Scientist: A tryptophan on a helix marks this site on the fatty acid-binding protein DegV from Oscillospiraceae.

The target sequence is: MKNYCLMTDATAELTPELAQELDVVVLPMPLDLDGKAYQFTSFDDKLSAHDFYDHLRAGKSAHTSQINEATYMEYFEKYLQQGIDILYLCFSSGLSNTYCAACRCAEELRRKYPERTLECVDTLCASAGEGLLVYTCANMRKSGTPLEEVKQWAYDHRDTVCQCFKVDELEHLRRGGRISTTTAVIGSALQIKPILVVNHEGKLEVVAKARGRKRARDYLLQIIEKHLLNTPENDTIFIGHGDTLEEAQSLAADIQKNLPQIKRTIIVPIGPIVGTHVGPGMMDLLFYGTDRMCRLR

The starting minibinder, 83 residues long, is: MSDLEERGRRFLRFAEENGTPEERRRVRRVVRGALRRFRELLRRTGRRHPLTPEEKELRAEIVFAFYALKRKIRRRRLRARRR

Co-folded model of the target and the binder:
């Protein structure tokens, strides 16, 4: 079996423990908090999830940017010069230019290492939805699946990753340019909690609204009950949260009770690359499903 | 339909090359059953182009199941070689 490295970026929301379990290399992404620069891969002793979300609650500045080409060159070349092929699963091109940067670097490195395989996949996924795709691909790799087959699986199934989430408000997404100004107006009413998805173009789209956090949470539960891809092998889901662990655990319990097909629920705190744009109190539900748009009607 | 048939043929070949006799029989049954289910759905929906949402759903289920079973076979083989 040909040895290859599976890589992803920090928006996949892999904890250090999960990244180690999966044998996945996570590329860092730039983060600026009140003028202090970080290269973020996962929450740690220097920046905890709770501290980050308190920073946002305090109204302090947070800015994210794409992975630059120097970082891609550093991480890709490290493995290529050792004779190790690379499959890189990248944050949606609908939400960042980082995929384009990865592709430019890959083109250059293919010329330098013509005997090596370096493949970049635009996942059209974000956050723990990207994490779910990475999780599956990583387990295929650990089973001895060749790089090209894992790449093809990712292309076959990226559009089946359903990413539905509720936010407390749209202002963080608006400030980051991740939704339109018109969409932001929809979510401004008191108590209204927008429900969003990652659409077929890998961009964010508001698909519903709910009055209050409880109804927004119940809406997510209804979505997975309707759209979960009905096969026993589809037994693992992710739940991401913006510092609302108890709410995420409550949703996980209801899913396990109502959907016996689900055998593993992976709950992750949403990192600052995504968290800056969705804000505290966000909760997302990630599963392989029948309709990426997650519509109930 | 021709794409799903081709995936089935590739999966059957994989099983012949890598599977135990029991796994080969299981793969044959799974592929045959999957193609029958999809063909029957196409008859009920009128064989439209592009595929309807219901047809896309069943196709995705079938392809997911093929890869999942293939992964089980690969994992068994890998564990056997590590001994």
């Amino acid at each position: 079996m040909k040895n290859y490295c599976l890589m992803t970026d920090a928006t996949a929301e892999l904890t250090p423990e999960l990244a180690q379990e999966l044998d996945v290399v996570v590329l860092p992404m730039p983060l600026d908090l009140d003028g202090k620069a970080y290269q973020f891969t996962s929450f740690d002793d220097k920046l905890s999830a709770h501290d980050f979300y308190d920073h946002l609650r305090a109204g302090k500045s947070a800015h994210t940017s794409q992975i630059n080409e120097a970082t891609y060159m550093e991480y890709f070349e490290k493995y290529l010069q050792q004779g190790i092929d690379i499959l890189y699963l990248c944050f949606s091109s609908g939400l960042s230019n980082t995929y384009c940067a990865a592709c430019r670097c890959a083109e250059e490195l293919r010329r330098k290492y013509p005997e090596r395989t370096l493949e970049c996949v635009d996942t059209l996924c974000a956050s723990a939805g990207e994490g779910l795709l990475v999780y599956t691909c990583a387990n295929m790799r650990k089973s001895g699946t060749p790089l090209e087959e894992v790449k093809q699986w990712a292309y076959d199934h990226r559009d089946t990753v359903c990413q539905c989430f509720k936010v407390d408000e749209l202002e963080h997404l608006r400030r980051g340019g991740r939704i339109s100004t018109t969409t932001a107006v929809i979510g401004s009413a008191l108590q209204i909690k927008p429900i969003l998805v990652v659409n077929h173009e890998g961009k964010l789209e508001v698909v519903a609204k709910a009055r209050g956090r409880k109804r927004a949470r119940d809406y997510l539960l209804q979505i997975i009950e309707k759209h979960l891809l009905n096969t026993p092998e589809n037994d693992t889901i992710f739940i991401g949260h913006g510092d609302t662990l108890e709410e995420a655990q409550s949703l996980a319990a209801d899913i396990q009770k109502n959907l016996p097909q689900i055998k593993r629920t992976i709950i992750v705190p949403i990192g600052p690359i995504v968290g800056t744009h969705v804000g505290p109190g966000m909760m997302d539900l990630l599963f392989y499903g029948t309709d990426r748009m997650c519509r109930l009607r | 339909m021709s794409d799903l048939e081709e995936r089935g043929r590739r999966f059957l070949r994989f099983a012949e090359e890598n599977g135990t006799p029991e796994e080969r029989r299981r793969v044959r049954r799974v592929v045959r059953g999957a193609l029958r289910r999809f063909r029957e759905l196409l008859r009920r929906t009128g064989r439209r182009h592009p595929l309807t949402p219901e047809e896309k759903e069943l196709r995705a289920e079938i392809v997911f199941a093929f890869y999942a079973l293939k992964r089980k076979i690969r994992r068994r083989r890998l564990r056997a070689r590590r001994r």

How do they meet?

Colleague: Mostly through binder helix 3, whose Phe64 and Tyr67 lie against that tryptophan, the target's Trp153. Every structure and outcome here comes from computer prediction, with no laboratory measurement behind it.

Scientist: On helix 3, the binder's Lys70 forms a salt bridge with target Glu149. What does Lys70His do?

Colleague: It ranks far worse than the starting design, our reference, and the binder cannot be placed with confidence. Histidine is shorter and mostly uncharged, so it probably cannot maintain the bridge.

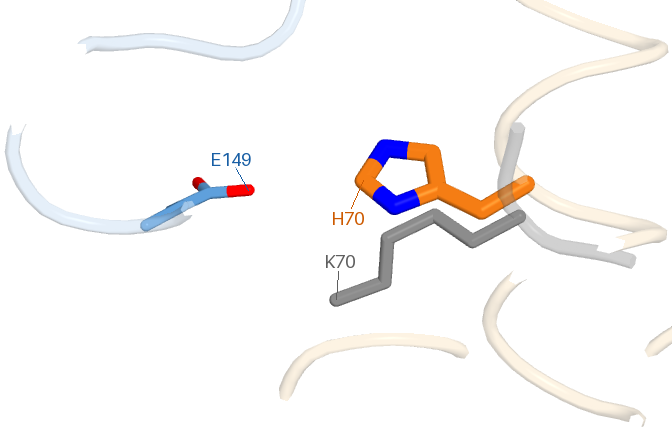
Lys70His near target Glu149, with the old side chain gray, the new one orange and target residues blue. Only one of the repeated predictions is pictured each time, with dashes for its possible hydrogen bonds; the text counts only contacts that most of the models share.

Scientist: What about Lys70Arg, together with Arg7Lys in helix 1, where the arginine pairs with target Asp156?

Colleague: Predicted affinity decreases sharply, again without a reliable pose. Both mutations preserve positive charge, so side-chain geometry seems to matter, though either could be responsible.

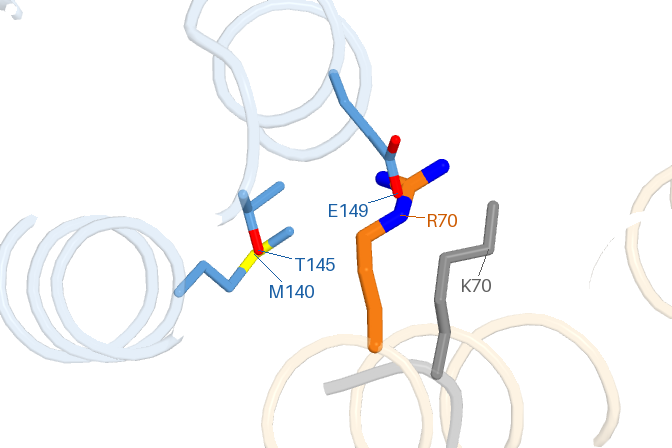
Lys70Arg, with the variant laid onto the reference pose, near target Met140, Thr145 and Glu149.

Scientist: Binder Phe64 nestles among target Trp153, His157, Leu229, Thr231, Glu233, Asn234 and Tyr288. How does Phe64Met fare alongside Arg44Lys, at a helix 2 position with no lasting target contact?

Colleague: The variant underperforms in silico. Methionine loses Trp153, His157 and Thr231, although binder Lys70 gains packing against Glu149. A flexible chain probably fills this pocket less well than a flat ring, but its effect is not isolated here.

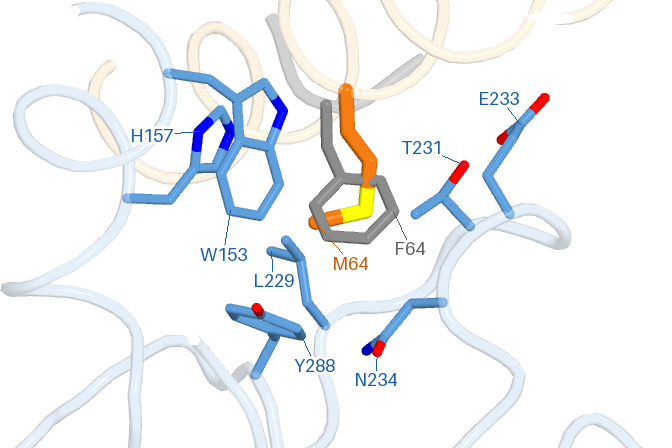
Phe64Met among target Trp153, His157, Leu229, Glu233 and Tyr288.

Scientist: Binder Glu57 rests on target Thr290, while Arg74 touches target Ser143 and Thr145 and, like Lys70, bridges to Glu149. What happens with Glu57Ile, Lys70Arg and Arg74Tyr?

Colleague: Together they are predicted to weaken binding. Ile57 keeps Thr290, Tyr74 lies against target Ser143 and Gly144, and Arg70 only grazes Thr145 and Glu149. Binder Glu61 gains a hydrogen bond to the backbone of target Asn230, while binder Leu78 leaves Ser143. Losing the salt bridges to Glu149 is a plausible cause.

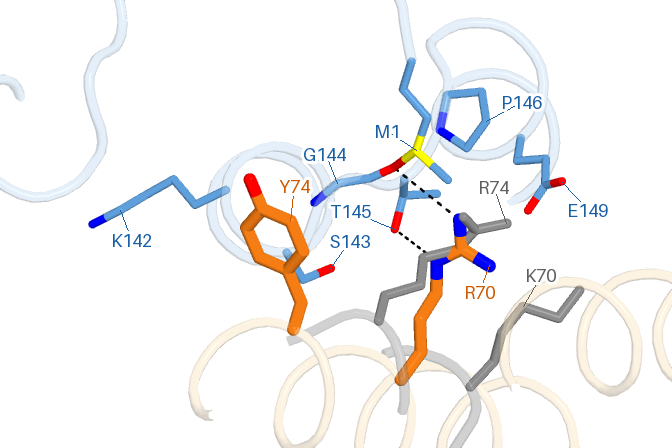
Arg74Tyr and Lys70Arg near target Ser143, Gly144, Thr145 and Glu149.

Scientist: Binder Glu61 brushes target Leu229, Asn230 and Thr231. Farther along helix 3, Arg75 skims target Ser143 and Leu78 leans on it. What of Glu61Ile, Arg75Lys and Leu78Glu?

Colleague: The combination is predicted to be tolerated, ranking about level, so the reference stays. Ile61 and its neighbor Ala60 settle against Leu229, while Lys75 and Glu78 hardly reach Ser143. A gain at one end may offset a loss at the other.

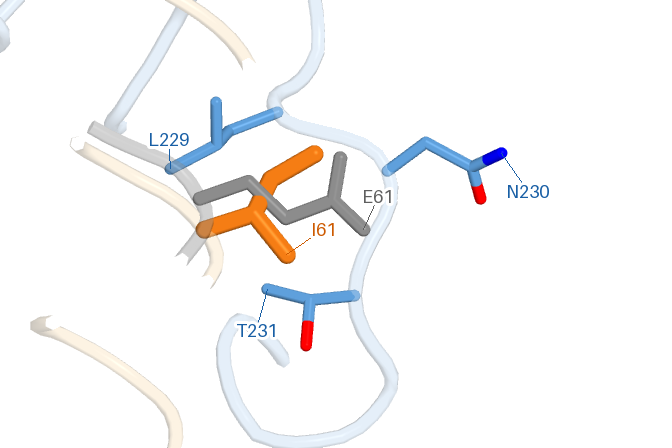
Glu61Ile beside target Leu229, Asn230 and Thr231.

Scientist: Back at the binder positions that meet target Thr290 and Glu149, how do Glu57Val, Lys70Leu and Arg74Lys compare?

Colleague: That variant ranks worse. Val57 retains Thr290, but Leu70 has no stable partner and Lys74 keeps only target Ser143. Binder Arg59 gains a salt bridge to target Asp156, and the binder's Ala60 backbone hydrogen-bonds to target His157. These apparently cannot make up for releasing Glu149.

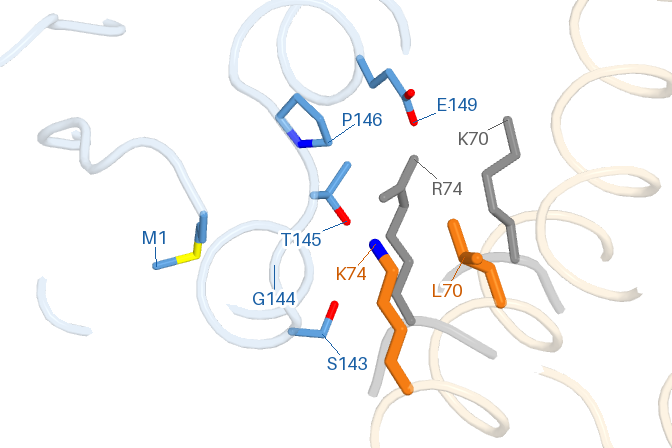
Arg74Lys and Lys70Leu near target Ser143, Thr145 and Glu149.

Scientist: And Glu61Ala alone, trimming the glutamate that brushes the target loop around Leu229?

Colleague: Predicted affinity increases, and this variant becomes the reference. Ala61 sits against Leu229, probably sparing the cost of holding a charge beside a hydrophobic residue. Isoleucine made that contact too, but its accompanying mutations may have masked any benefit.

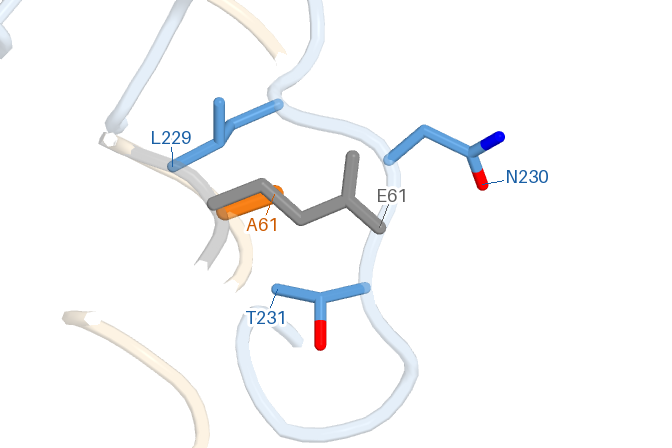
Glu61Ala beside target Leu229, Asn230 and Thr231.

Scientist: Binder Val63 touches target His157, Glu57 still meets target Thr290, and Arg10 in helix 1 has no consistent contact. What do Arg10Lys, Glu57Ala and Val63Phe do?

Colleague: They outperform the reference in silico, and all are carried forward. Phe63 spans target Asp156 and His157, and Ala57 keeps Thr290. Binder Ala61 adds target Thr231, while binder Arg71 loses target Met140. The ring's broader coverage may help, but the credit belongs to the set.

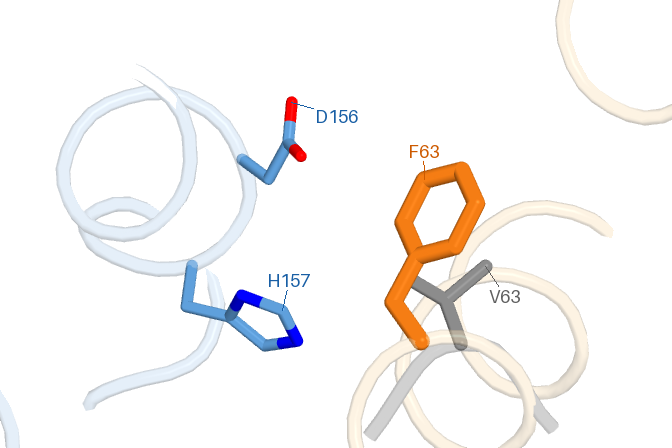
Val63Phe next to target Asp156 and His157.

Scientist: Binder Ala65 just reaches target Glu233. What if Ala65Tyr comes with Lys70Asn, replacing the lysine paired with target Glu149?

Colleague: The pair is predicted to be damaging. Tyr65 presses against Glu233, and binder Tyr67 and Arg74 add packing with target Glu149 and Pro146, respectively. Asn70, however, holds no steady contact, and the missing salt bridge likely outweighs those additions.

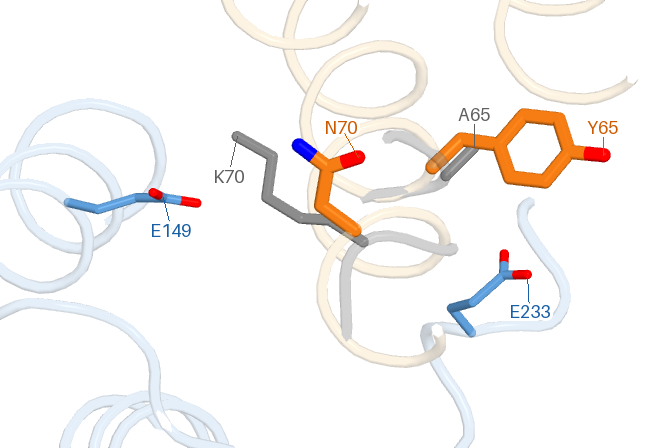
Ala65Tyr and Lys70Asn with target Glu233 and Glu149.

Scientist: Binder Arg71 now rests on target Ser143, while Arg74 covers target Ser143, Gly144 and Thr145 and bridges to Glu149. How about Arg71Val with Arg74Tyr?

Colleague: This variant is predicted to strengthen binding and becomes the reference. Val71 meets target Met140. Tyr74 lies across target Met1, Gly144, Thr145, Pro146 and Glu149, hydrogen-bonding to that glutamate. Binder Arg75 and target Ser143 gain a hydrogen bond between their backbones, though binder Phe63 loses His157 and Leu78 loses Ser143.

Tyr74 appeared earlier in a variant that ranked worse, so context seems to matter. Here Lys70 remains to pair with Glu149, and the smaller valine may let the ring settle. Neither mutation is tested alone.

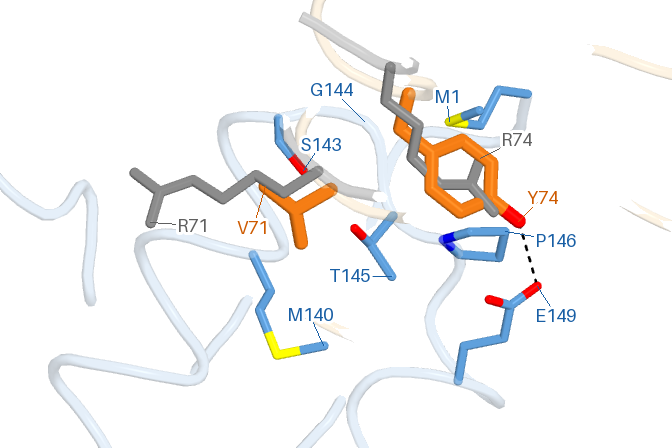
Arg74Tyr and Arg71Val among target Met1, Met140, Gly144, Thr145, Pro146 and Glu149.

Scientist: What does Ala65Arg make of that alanine's faint contact with target Glu233?

Colleague: Predicted affinity is about unchanged, and the mutation is not kept. Arg65 lies against Glu233 and forms a salt bridge with it. The cost of shedding water and ordering a long side chain may cancel the attraction.

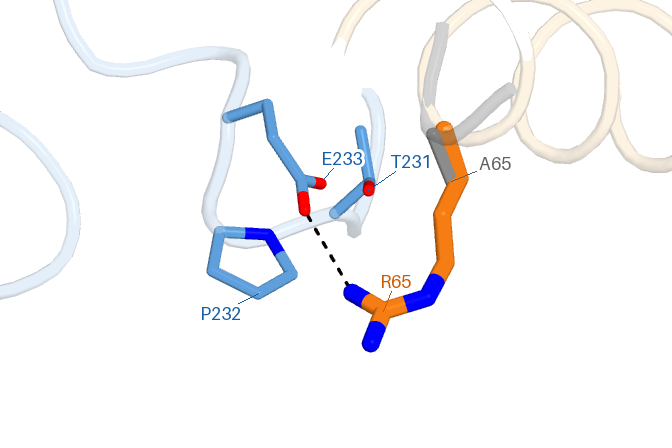
Ala65Arg near target Thr231, Pro232 and Glu233.

Scientist: Binder Lys72, also on helix 3, has no regular target partner. What follows from Lys72Glu?

Colleague: It ranks about the same, leaving the reference in place. Glu72 does not engage the target either, which probably explains why reversing the charge matters so little.

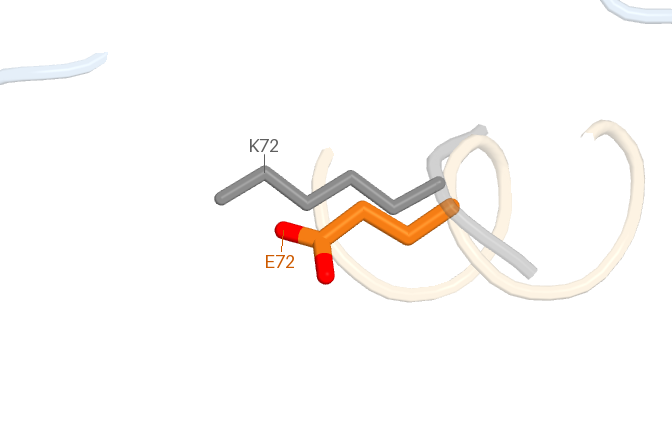
Lys72Glu, with no target residue close enough to be drawn.

Scientist: The backbone of binder Ala60 hydrogen-bonds to target His157 in this reference. How does Ala60Glu fare?

Colleague: It is predicted to be tolerated, without an advantage, so alanine stays. Glu60 exchanges that bond for packing against target Thr160 and Leu229. Binder Arg7 and Phe63 pick up His157, and binder Tyr67 reaches target Thr136. Meanwhile Phe63 loses target Asp156, and Phe64 loses target Trp153 and His157. The gains and losses appear to balance.

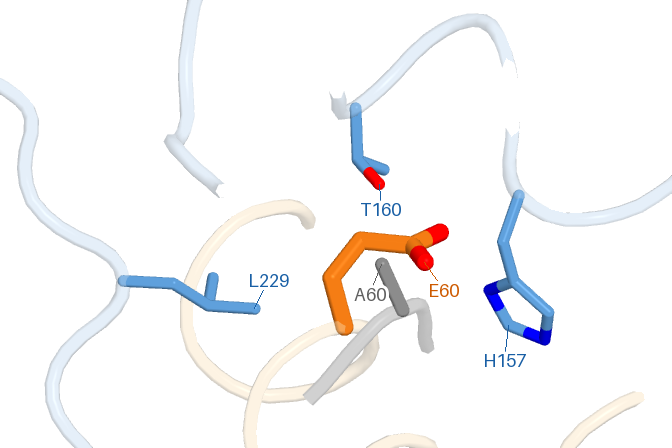
Ala60Glu near target His157, Thr160 and Leu229.

Scientist: And Phe64Gly, removing the binder ring that sits among target Trp153, Leu229, Tyr288 and their neighbors?

Colleague: It ranks far worse, and no dependable binding pose emerges. Glycine presumably leaves the pocket empty and may also loosen the helix.

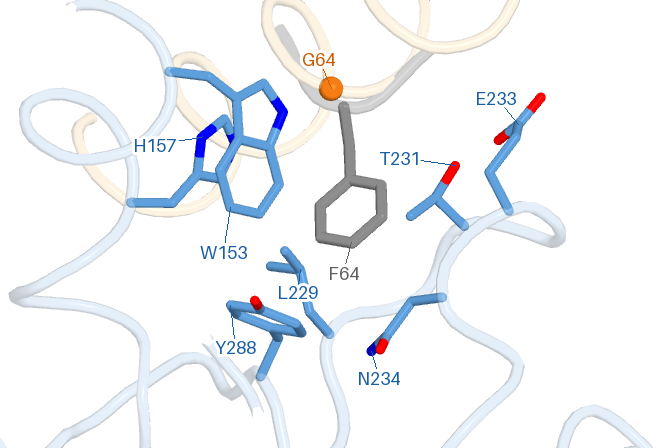
Phe64Gly, with the variant laid onto the reference pose, among target Trp153, His157, Leu229 and Tyr288.

Scientist: Which design is best overall?

Colleague: The one carrying Arg10Lys, Glu57Ala, Glu61Ala, Val63Phe, Arg71Val and Arg74Tyr. It ranks far better than the start, with a confidently predicted interface.

Its sequence is: MSDLEERGRKFLRFAEENGTPEERRRVRRVVRGALRRFRELLRRTGRRHPLTPEEKALRAAIFFAFYALKVKIYRRRLRARRR

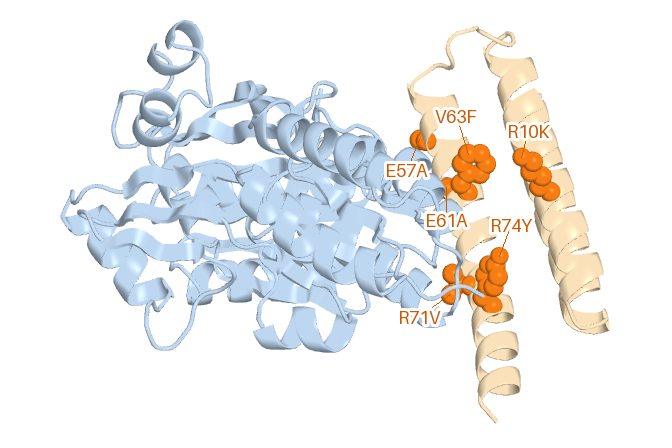
The final complex, with the target pale blue, the binder pale orange and side chains that differ from the start as orange spheres.

Scientist: So what does this target want from a binder?

Colleague: The predictions favor a helix anchored by Phe64, in the target pocket lined by Trp153, Leu229 and Tyr288, and by Lys70, paired with target Glu149. Binder Tyr67 covers target Met140 and Trp153, and binder Arg7 pairs with target Asp156, though no variant isolates their contributions.

Around these anchors, they favor a small nonpolar residue at binder position 61, Phe63 in company with Ala57 and Lys10, and Val71 with Tyr74 against the target stretch from Met140 to Glu149. New charges at binder positions 60, 65 and 72 bring no predicted benefit. The changes to avoid are removing the ring at 64 and replacing the lysine at 70, even with arginine: every variant that does either ranks worse.